Mutations at the interface between an antibody Fv and an ArsR-type protein

The target was an HTH arsR-type domain-containing protein from Micrococcales: MDTVRIVDLTAIFAALANPKRRRILASLREPERHYQPNPGIDMREMGVCVSQVSAHLGVSAATASQFLAQLRDVGLLTSQRIGKFTYYQRNDQQVQAVADAVQSSI

The starting binder was an antibody Fv with these heavy and light variable domains: VH: QVQLVESGPGRVKPSQTLSLTCTVSGDSISSIFVRWNWIRQPAGKELEWIGRINNREIIHYNPSLKSRVTISVDRSKNEFSLTLNSVTAADTAVYFCGRAANAFAIDYWGQGTLVTVSS VL: AIQMTQSPSTLSASVGDRVTITCRASQDFIYGLAWYQQKPGKAPKLLIYDVDKLQSGVPTRFSGSGSGTEFTLTISSLQPDDFASYYCQQGGIHWTFGRGTKVEIK

Backbone model:
Amino acid sequence: MDTVRIVDLTAIFAALANPKRRRILASLREPERHYQPNPGIDMREMGVCVSQVSAHLGVSAATASQFLAQLRDVGLLTSQRIGKFTYYQRNDQQVQAVADAVQSSI
Amino acid sequence: QVQLVESGPGRVKPSQTLSLTCTVSGDSISSIFVRWNWIRQPAGKELEWIGRINNREIIHYNPSLKSRVTISVDRSKNEFSLTLNSVTAADTAVYFCGRAANAFAIDYWGQGTLVTVSS
Amino acid sequence: AIQMTQSPSTLSASVGDRVTITCRASQDFIYGLAWYQQKPGKAPKLLIYDVDKLQSGVPTRFSGSGSGTEFTLTISSLQPDDFASYYCQQGGIHWTFGRGTKVEIK
């Protein structure tokens, strides 16, 4: 149900108008190649939390959290809270829907 | 409204392969953060987790079964499957499929199917 | 692998009693702990997830608590429907269940 959201291209383009936000999205195709693992977690299954993104990008936790929220708010990421931490995964179906909308509408 | 239904033969001969399918309705097998699980319970005994598969086909198996077990998905039928090779009487159990959408807890279970390993 | 030691194995109680079941993990884990109820011939039913979160539709007399390696399921006032077996489960990479606690009529 919430796997693919309606594509608002203006909001999508705004969310992607930052190279670090695009790096997050691209890196989450294969998170194990880009992020340091958390003990006891398989990030291929779980995704990444704010501190992993903060370390990967060299930005503050607040900035990483804001970037992740911006991508989630347009459906490009999905999140789940487990304990104290929020984990983010790429929404591949939404990314494909954006690509299709670009091709058909622009 | 999520519903899981196990199907497969109720009887398997020793040394043969146990195969089960879980048919999912009310949710997509491809849902993000959802993990699709197999669990078994011998009569009067403990629940034993067999393994799980997620939307990206990342699979984890119980180490005690890993050499004999395969879990797979069929996205076109919205199903996931269990194969357990080289079965013995110790593999006789009720087999459940389960969905884990919140944290790592199963919120929807199939009703279970008894598989008996006998000659 | 994280082992779960559940106690007691059997508990006799009367309607109205406060029932406490404990589950101890062999080591710390970052995933939440779940509690299930199972009646004979039926699939387990989720009661509590993430240590202390009540599953939708479960009566408020059920509660979970704990941290670190020690976890507790409490039934504040036992009802006739509550005579069943109860299992804890840790949700690490390799899931493990407790051996169960049978709550039976005194």

Nothing here was measured; both the structures and the binding effects were computed. Numbering runs sequentially along each chain and follows no antibody scheme, and binder residues are marked heavy or light.

The site combined the target's loop from Asn38 to Asp42, the helical residues Arg44 to Met46, and the strands and turn between Thr78 and Arg90, with Asp92 just beyond. In the starting model, light Tyr31 and Ile93 covered target Gly40 and Ile41, while heavy Ile32 and Phe33 lay against the strands. In CDR-H2, heavy His60, Arg52 and Arg56 met target Asp42, Glu45 and Asp92, respectively. Each design was built on the best one so far, called the template.

With heavy His60→Arg included, the binder was predicted to fall far short of the template. The histidine had rested against target Asp42 and hydrogen-bonded to it, whereas the arginine variant could not be placed reliably on the target. Arginine seems a natural partner for aspartate, but its length may have been a poor match for a spot that held a compact ring. The starting design remained the template.

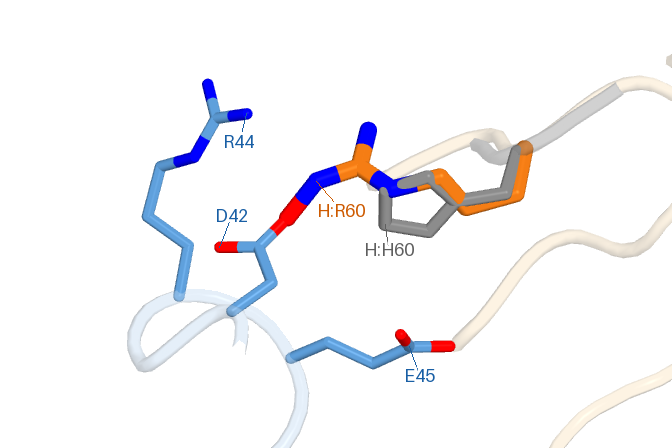
Heavy His60→Arg near target Asp42, Arg44 and Glu45, with the old side chain in gray, the new one in orange and target residues in blue. Each close-up shows one of several predicted models, with close polar atoms joined by dashes; a bond that most other predictions lack is treated as absent in the text.

Upon heavy Ser30→Gly, the complex was predicted to form about as readily. This CDR-H1 serine had only grazed target Gln93, and glycine made no lasting contact, so there was apparently little to lose. The mutation was not kept.

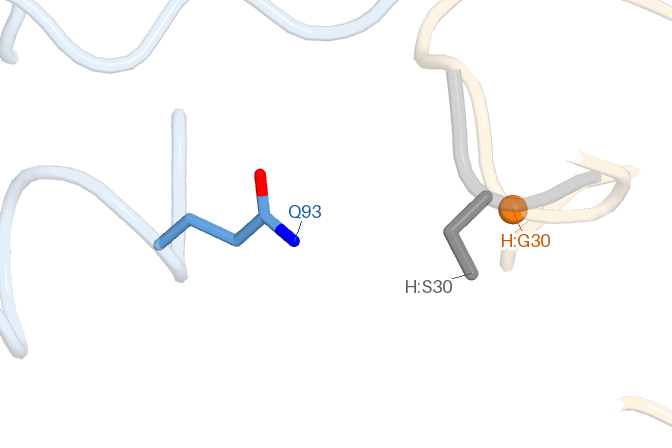
Heavy Ser30→Gly, shown with target Gln93.

Modelled binding under heavy Phe33→Thr/light Asp50→Leu was preserved. The phenylalanine had spread over target Thr78 to Gln80 and Tyr87 to Tyr88 as well as Gln89, while threonine merely brushed Thr78 and Gln80. In CDR-L2, light residue 50 exchanged a marginal contact with target Gly83 for one with Arg81. Losing so much packing without penalty suggested that the ring contributed less than its footprint implied. The template was unchanged.

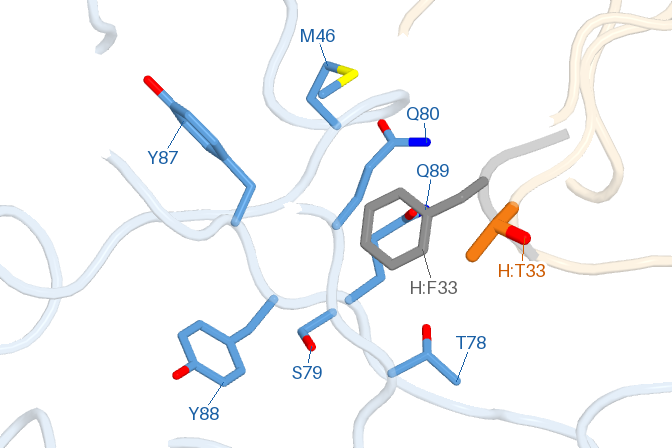
Heavy Phe33→Thr beside target Thr78, Gln80, Tyr87 and Gln89.

Next, heavy Phe33→Asn raised predicted binding. Broad aromatic packing gave way to a hydrogen bond with target Gln89. Heavy Ile32 lost its own contact with that glutamine, and light Tyr31 gained one with target Ile82. A small amide plausibly suited a strand surface lined with threonine and glutamines, whose polar groups are costly to bury without partners. This design became the template.

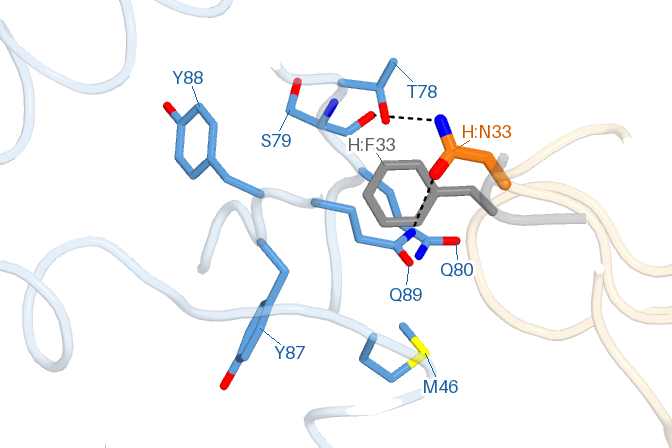
Heavy Phe33→Asn beside target Thr78, Gln80, Tyr87 and Gln89.

When heavy Ile32→Leu/heavy Ile58→Val was applied, computed binding persisted essentially unchanged. Leucine kept the packing on target Thr3 and Thr78 and added Asn91, while valine in CDR-H2 still lay against target Arg44 and Glu45. Heavy Arg35 also came to rest on target Glu45. Both positions seemed to accept a different aliphatic shape, and neither mutation was retained.

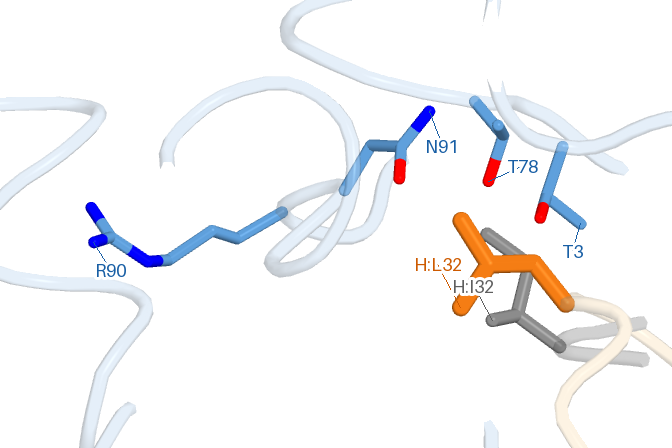
Heavy Ile32→Leu with target Thr3, Thr78, Arg90 and Asn91.

The heavy Ile58→Val/light Tyr31→Leu variant brought no predicted gain or loss. Valine again covered target Arg44 and Glu45. In CDR-L1, leucine held on to target Ile41 but gave up the tyrosine's packing on Ile82 and its hydrogen bond to the Gly40 backbone. Heavy Ile32 meanwhile traded target Thr78 for Asp2 and Gln89, which may have offset those losses. The template stood.

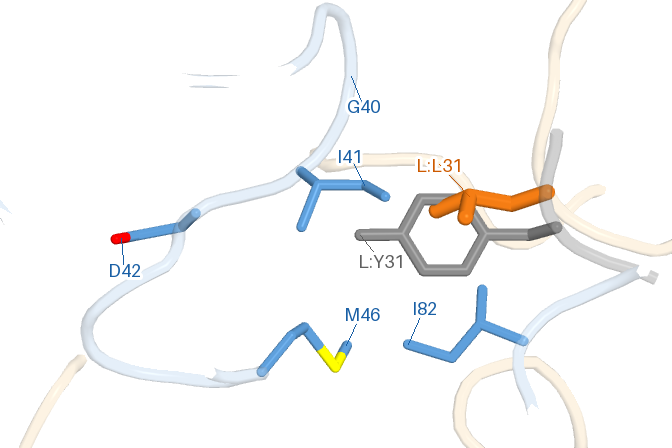
Light Tyr31→Leu with target Gly40, Ile41 and Ile82.

With heavy Asn102→Glu/light Phe29→Val included, the binder was expected to track the template closely. Neither original residue, in CDR-H3 and CDR-L1 respectively, had a stable hold on the target. The glutamate just reached target Gln80, the valine stayed out of contact, and light Ile30 slipped off target Ile41. The added charge found no evident partner, and the pair was set aside.

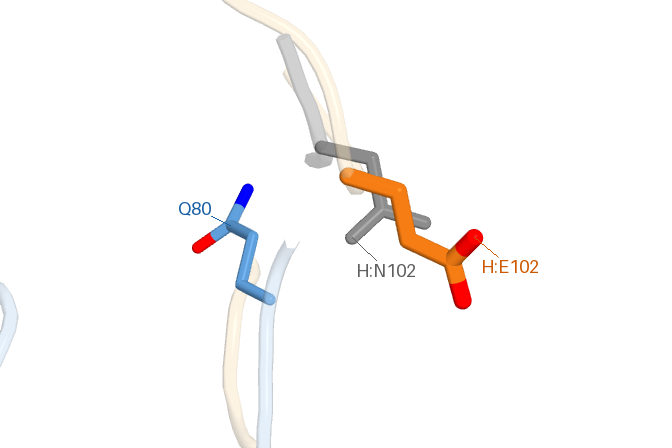
Heavy Asn102→Glu, shown with target Gln80.

Upon heavy Asn33→Thr/light Tyr31→Phe, the modelled complex formed about as readily as before. The hydrogen bonds to target Gln89 and the Gly40 backbone both disappeared, but threonine leaned on target Thr78 and phenylalanine kept the ring contacts with Ile41 and Ile82. Light Ile30 also gained packing on target Ile82 and a backbone hydrogen bond with Gly83. The lost bonds thus appeared replaceable, at least in this combination. The template kept its asparagine and tyrosine.

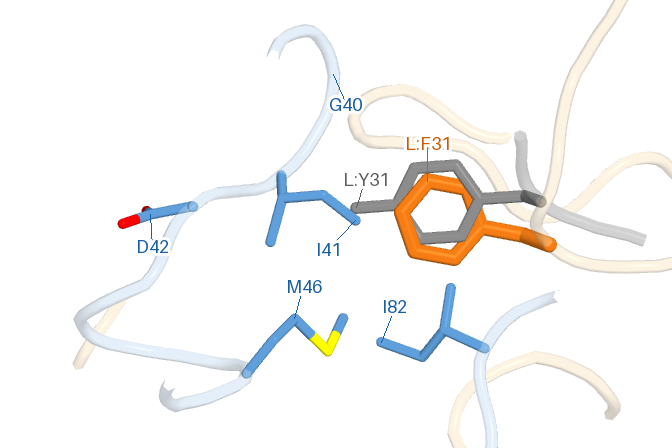
Light Tyr31→Phe with target Gly40, Ile41 and Ile82.

Predicted binding under heavy Arg56→Phe/heavy Ile58→Val was impaired. The arginine had formed a salt bridge with target Asp92, despite the like charge of target Arg90 nearby, and phenylalanine only skimmed that area. Valine retained target Arg44 but not Glu45, and heavy Asn33 lost its bond to target Gln89. Since the valine had been tolerated in earlier pairs, the phenylalanine was the likelier cause. The design was dropped.

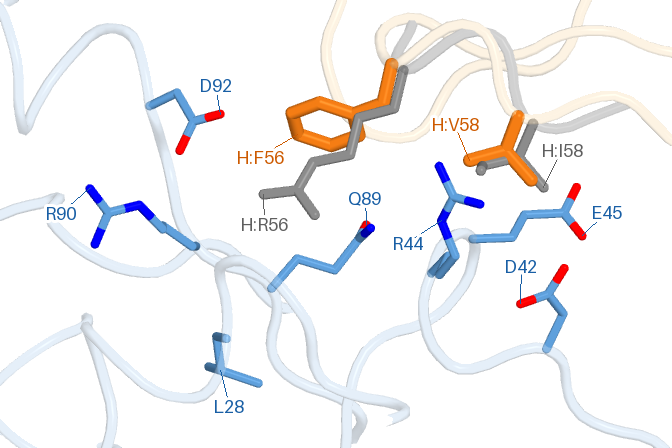
Heavy Arg56→Phe/heavy Ile58→Val with target Arg44, Glu45, Arg90 and Asp92.

On its own, heavy Ile58→Val kept computed binding steady. Shorter by one carbon, the side chain still lay on target Arg44 and let go of Glu45, which heavy Arg35 picked up. This pointed further to heavy position 56 as the source of the preceding loss. The isoleucine stayed in the template.

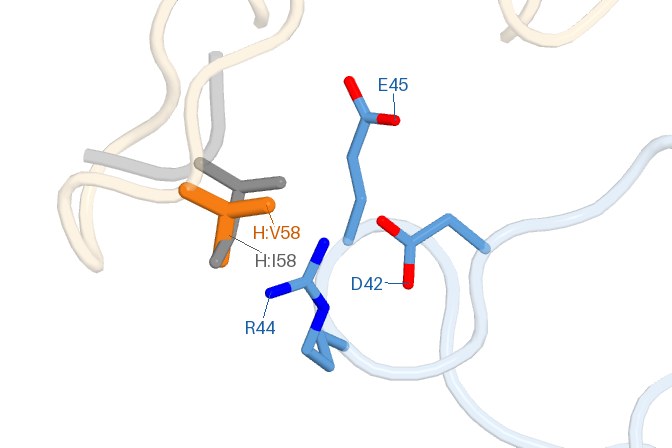
Heavy Ile58→Val with target Asp42, Arg44 and Glu45.

When heavy Asn102→Gln/heavy Ala103→Gly was applied, the hold on the target was predicted to strengthen. The mutated residues' own contacts did not explain it: heavy residue 102 had no steady partner before or after, and heavy residue 103 remained at the fringe of target Gln80. The gains lay elsewhere, with heavy Asn33 settling on target Gln80, heavy Arg35 on Glu45 and heavy Phe104 on Ile41, which light Ile30 released. Glycine may have let CDR-H3 adopt a better-fitting shape, but neither mutation was tested alone. Both entered the template.

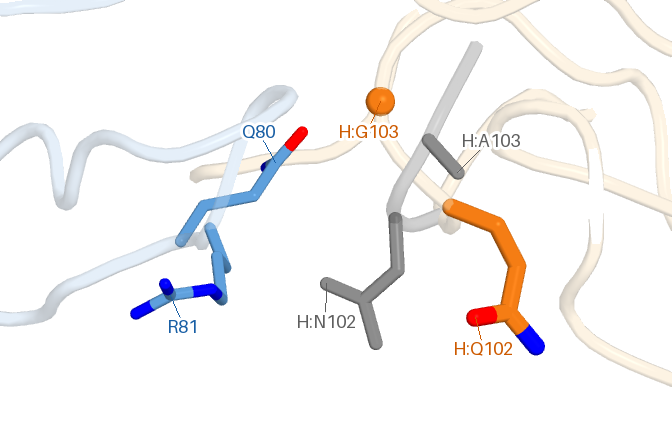
Heavy Asn102→Gln/heavy Ala103→Gly with target Gln80 and Arg81.

The heavy Ile59→Thr variant was predicted to bind no better and no worse. Although both its neighbours in CDR-H2 touched the target, this position made no persistent contact with either side chain, so the added polarity presumably went unfelt. It was not carried forward.

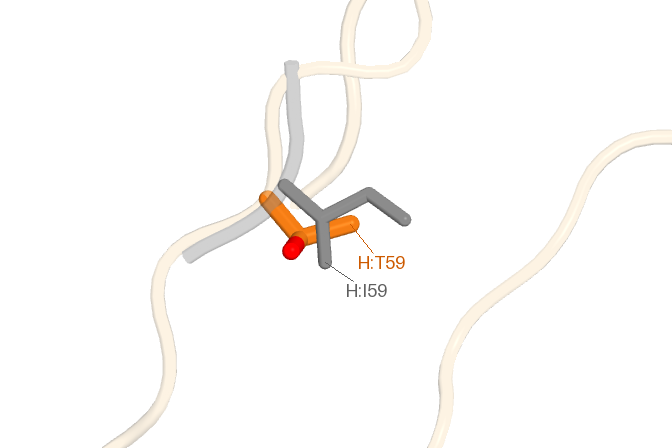
Heavy Ile59→Thr, with no target residue near enough to be drawn.

With heavy Asn54→Tyr/heavy His60→Arg included, the binder was expected to underperform the template by a wide margin. Locally the contacts looked attractive. Where asparagine had hardly reached the target, tyrosine lay on Glu45 and hydrogen-bonded to Gln89; the new arginine formed a salt bridge with target Asp42, and heavy Arg35 formed one with Glu45. However, the Fv shifted on the target, heavy Asn33 lost its bonds to target Gln80 and Gln89, and heavy Ile32 left target Asn91. The larger side chains may have won their contacts at the expense of the overall fit. The earlier result made heavy Arg60 the main suspect, leaving the tyrosine's effect unknown. Both were discarded.

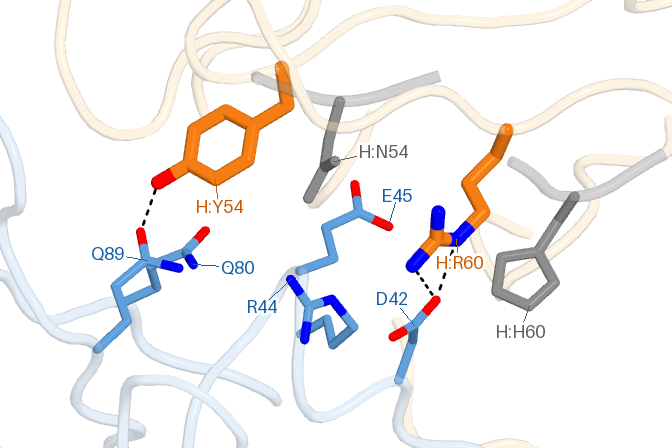
Heavy Asn54→Tyr/heavy His60→Arg with target Asp42, Arg44, Glu45, Gln80 and Gln89.

Upon heavy Arg56→Phe alone, the complex was predicted to form less readily. The salt bridge to target Asp92 vanished, and the ring made only glancing contacts with target Arg44, Gln89, Arg90 and Asp92. Heavy Asn33 again lost its bonds to target Gln80 and Gln89. This isolated the cost of the phenylalanine, which probably found little hydrophobic surface on so charged a patch. The arginine was retained.

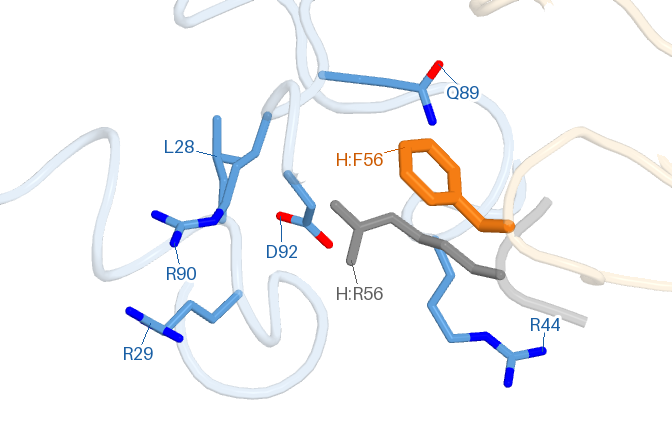
Heavy Arg56→Phe with target Arg44, Gln89, Arg90 and Asp92.

Computed binding under heavy Arg56→Lys/light Tyr31→His was preserved. Lysine also lacked the salt bridge and sat only loosely near target Asp92. Histidine kept the tyrosine's packing on target Gly40 and Ile41 and its bond to the Pro39 backbone, and added a bond to the Gly40 backbone. Either a flexible positive side chain sufficed at heavy position 56, or the histidine made up for a loss there. The template did not change.

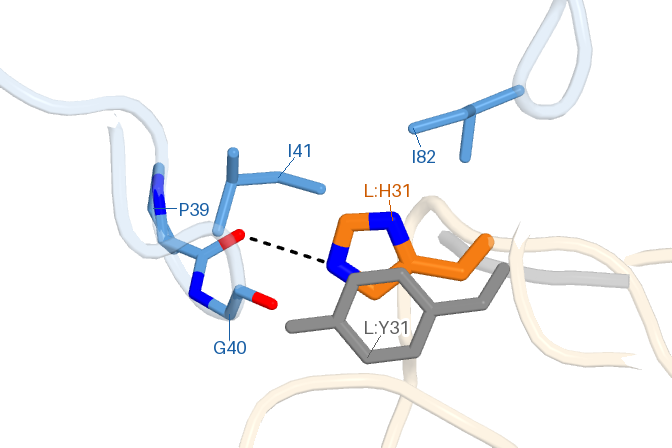
Light Tyr31→His with target Pro39, Gly40, Ile41 and Ile82.

In the next design, heavy Ile32→Val/heavy Arg35→Lys held predicted binding level. Of these CDR-H1 residues, valine kept target Thr78 but lost Asn91, while lysine kept the packing on target Glu45 and Met46 without the arginine's hydrogen bond to Gln80. A long, positive side chain near the glutamate seemed to matter more than that particular bond. Neither mutation was adopted.

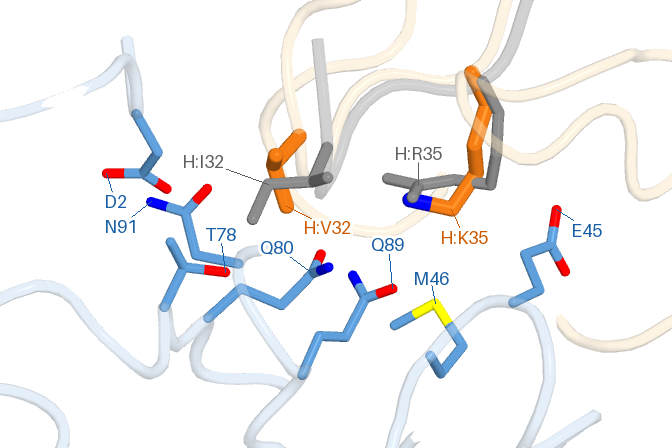
Heavy Ile32→Val/heavy Arg35→Lys with target Glu45, Met46, Thr78, Gln80 and Asn91.

When heavy Arg35→Glu/light Ile30→Met was applied, binding was predicted to weaken sharply. No dependable arrangement of the complex emerged, so the new contacts could not be read. In the template, light Ile30 had no steady partner, whereas heavy Arg35 lay on target Glu45 and Met46 and bonded to Gln80. Repulsion between the new carboxylate and target Glu45 was the most plausible cause, though a role for the methionine could not be excluded. The pair was rejected.

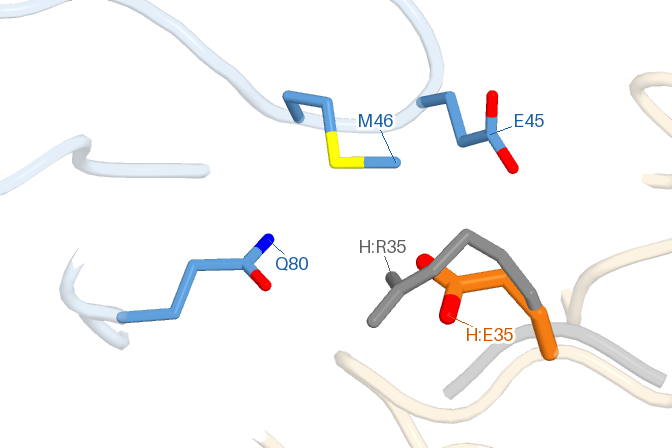
Heavy Arg35→Glu with target Glu45, Met46 and Gln80.

The light Phe29→Val/light Trp95→Ile variant was a keeper, predicted to bind the target better. Neither position, in CDR-L1 and CDR-L3 respectively, engaged the target steadily before or after. Across the interface, heavy Arg56 gained a hydrogen bond to target Gln89 and the backbone of heavy Ala101 gained one to Gln80, while heavy Asn33 lost bonds to target Gln80 and the Ser79 backbone. Replacing bulky rings may have let the loops settle differently, but the contacts gave no clear explanation. The valine had appeared earlier in a neutral pair, yet neither mutation was tried alone, so the credit belonged to the combination. It became the template.

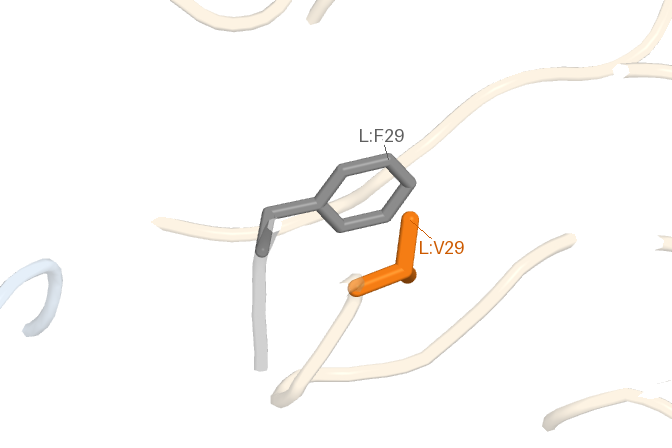
Light Phe29→Val, with no target residue near enough to be drawn.

That design was the best overall. It carried heavy Phe33→Asn/Asn102→Gln/Ala103→Gly and light Phe29→Val/Trp95→Ile, had a confidently modelled interface, and was predicted to bind far better than the starting Fv. Its sequence was: VH: QVQLVESGPGRVKPSQTLSLTCTVSGDSISSINVRWNWIRQPAGKELEWIGRINNREIIHYNPSLKSRVTISVDRSKNEFSLTLNSVTAADTAVYFCGRAAQGFAIDYWGQGTLVTVSS VL: AIQMTQSPSTLSASVGDRVTITCRASQDVIYGLAWYQQKPGKAPKLLIYDVDKLQSGVPTRFSGSGSGTEFTLTISSLQPDDFASYYCQQGGIHITFGRGTKVEIK

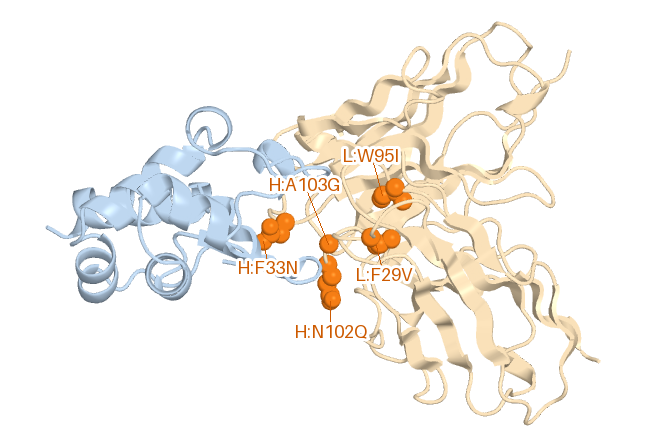
The whole final complex, with the target in pale blue, the binder in pale orange and the side chains that differ from the start as orange spheres.

Taken together, the predictions favored a binder that met the target's acidic residues with partners of suitable charge and size: heavy His60 at Asp42, heavy Arg52 and Arg35 at Glu45, and heavy Arg56 at Asp92. Lysine was tolerated at heavy 35 and 56 in paired mutations. On the target's polar strands, the preference was for a small hydrogen-bonding residue, with heavy Asn33 finally engaging Thr78, Gln80 and Gln89, and the backbones of heavy Ala101 and Gly103 also bonding to Gln80. The more hydrophobic patch around target Ile41, Met46 and Ile82 was covered by heavy Phe104, light Tyr31 and light Ile93.

The models left room for other aliphatic residues at heavy 32 and 58, and for another ring or leucine at light 31. They also favored paired changes with little direct side-chain contact, namely heavy Gln102 with Gly103 and light Val29 with Ile95. What they argued against was arginine at heavy 60, phenylalanine at heavy 56 and, most likely, a negative charge at heavy 35 beside target Glu45.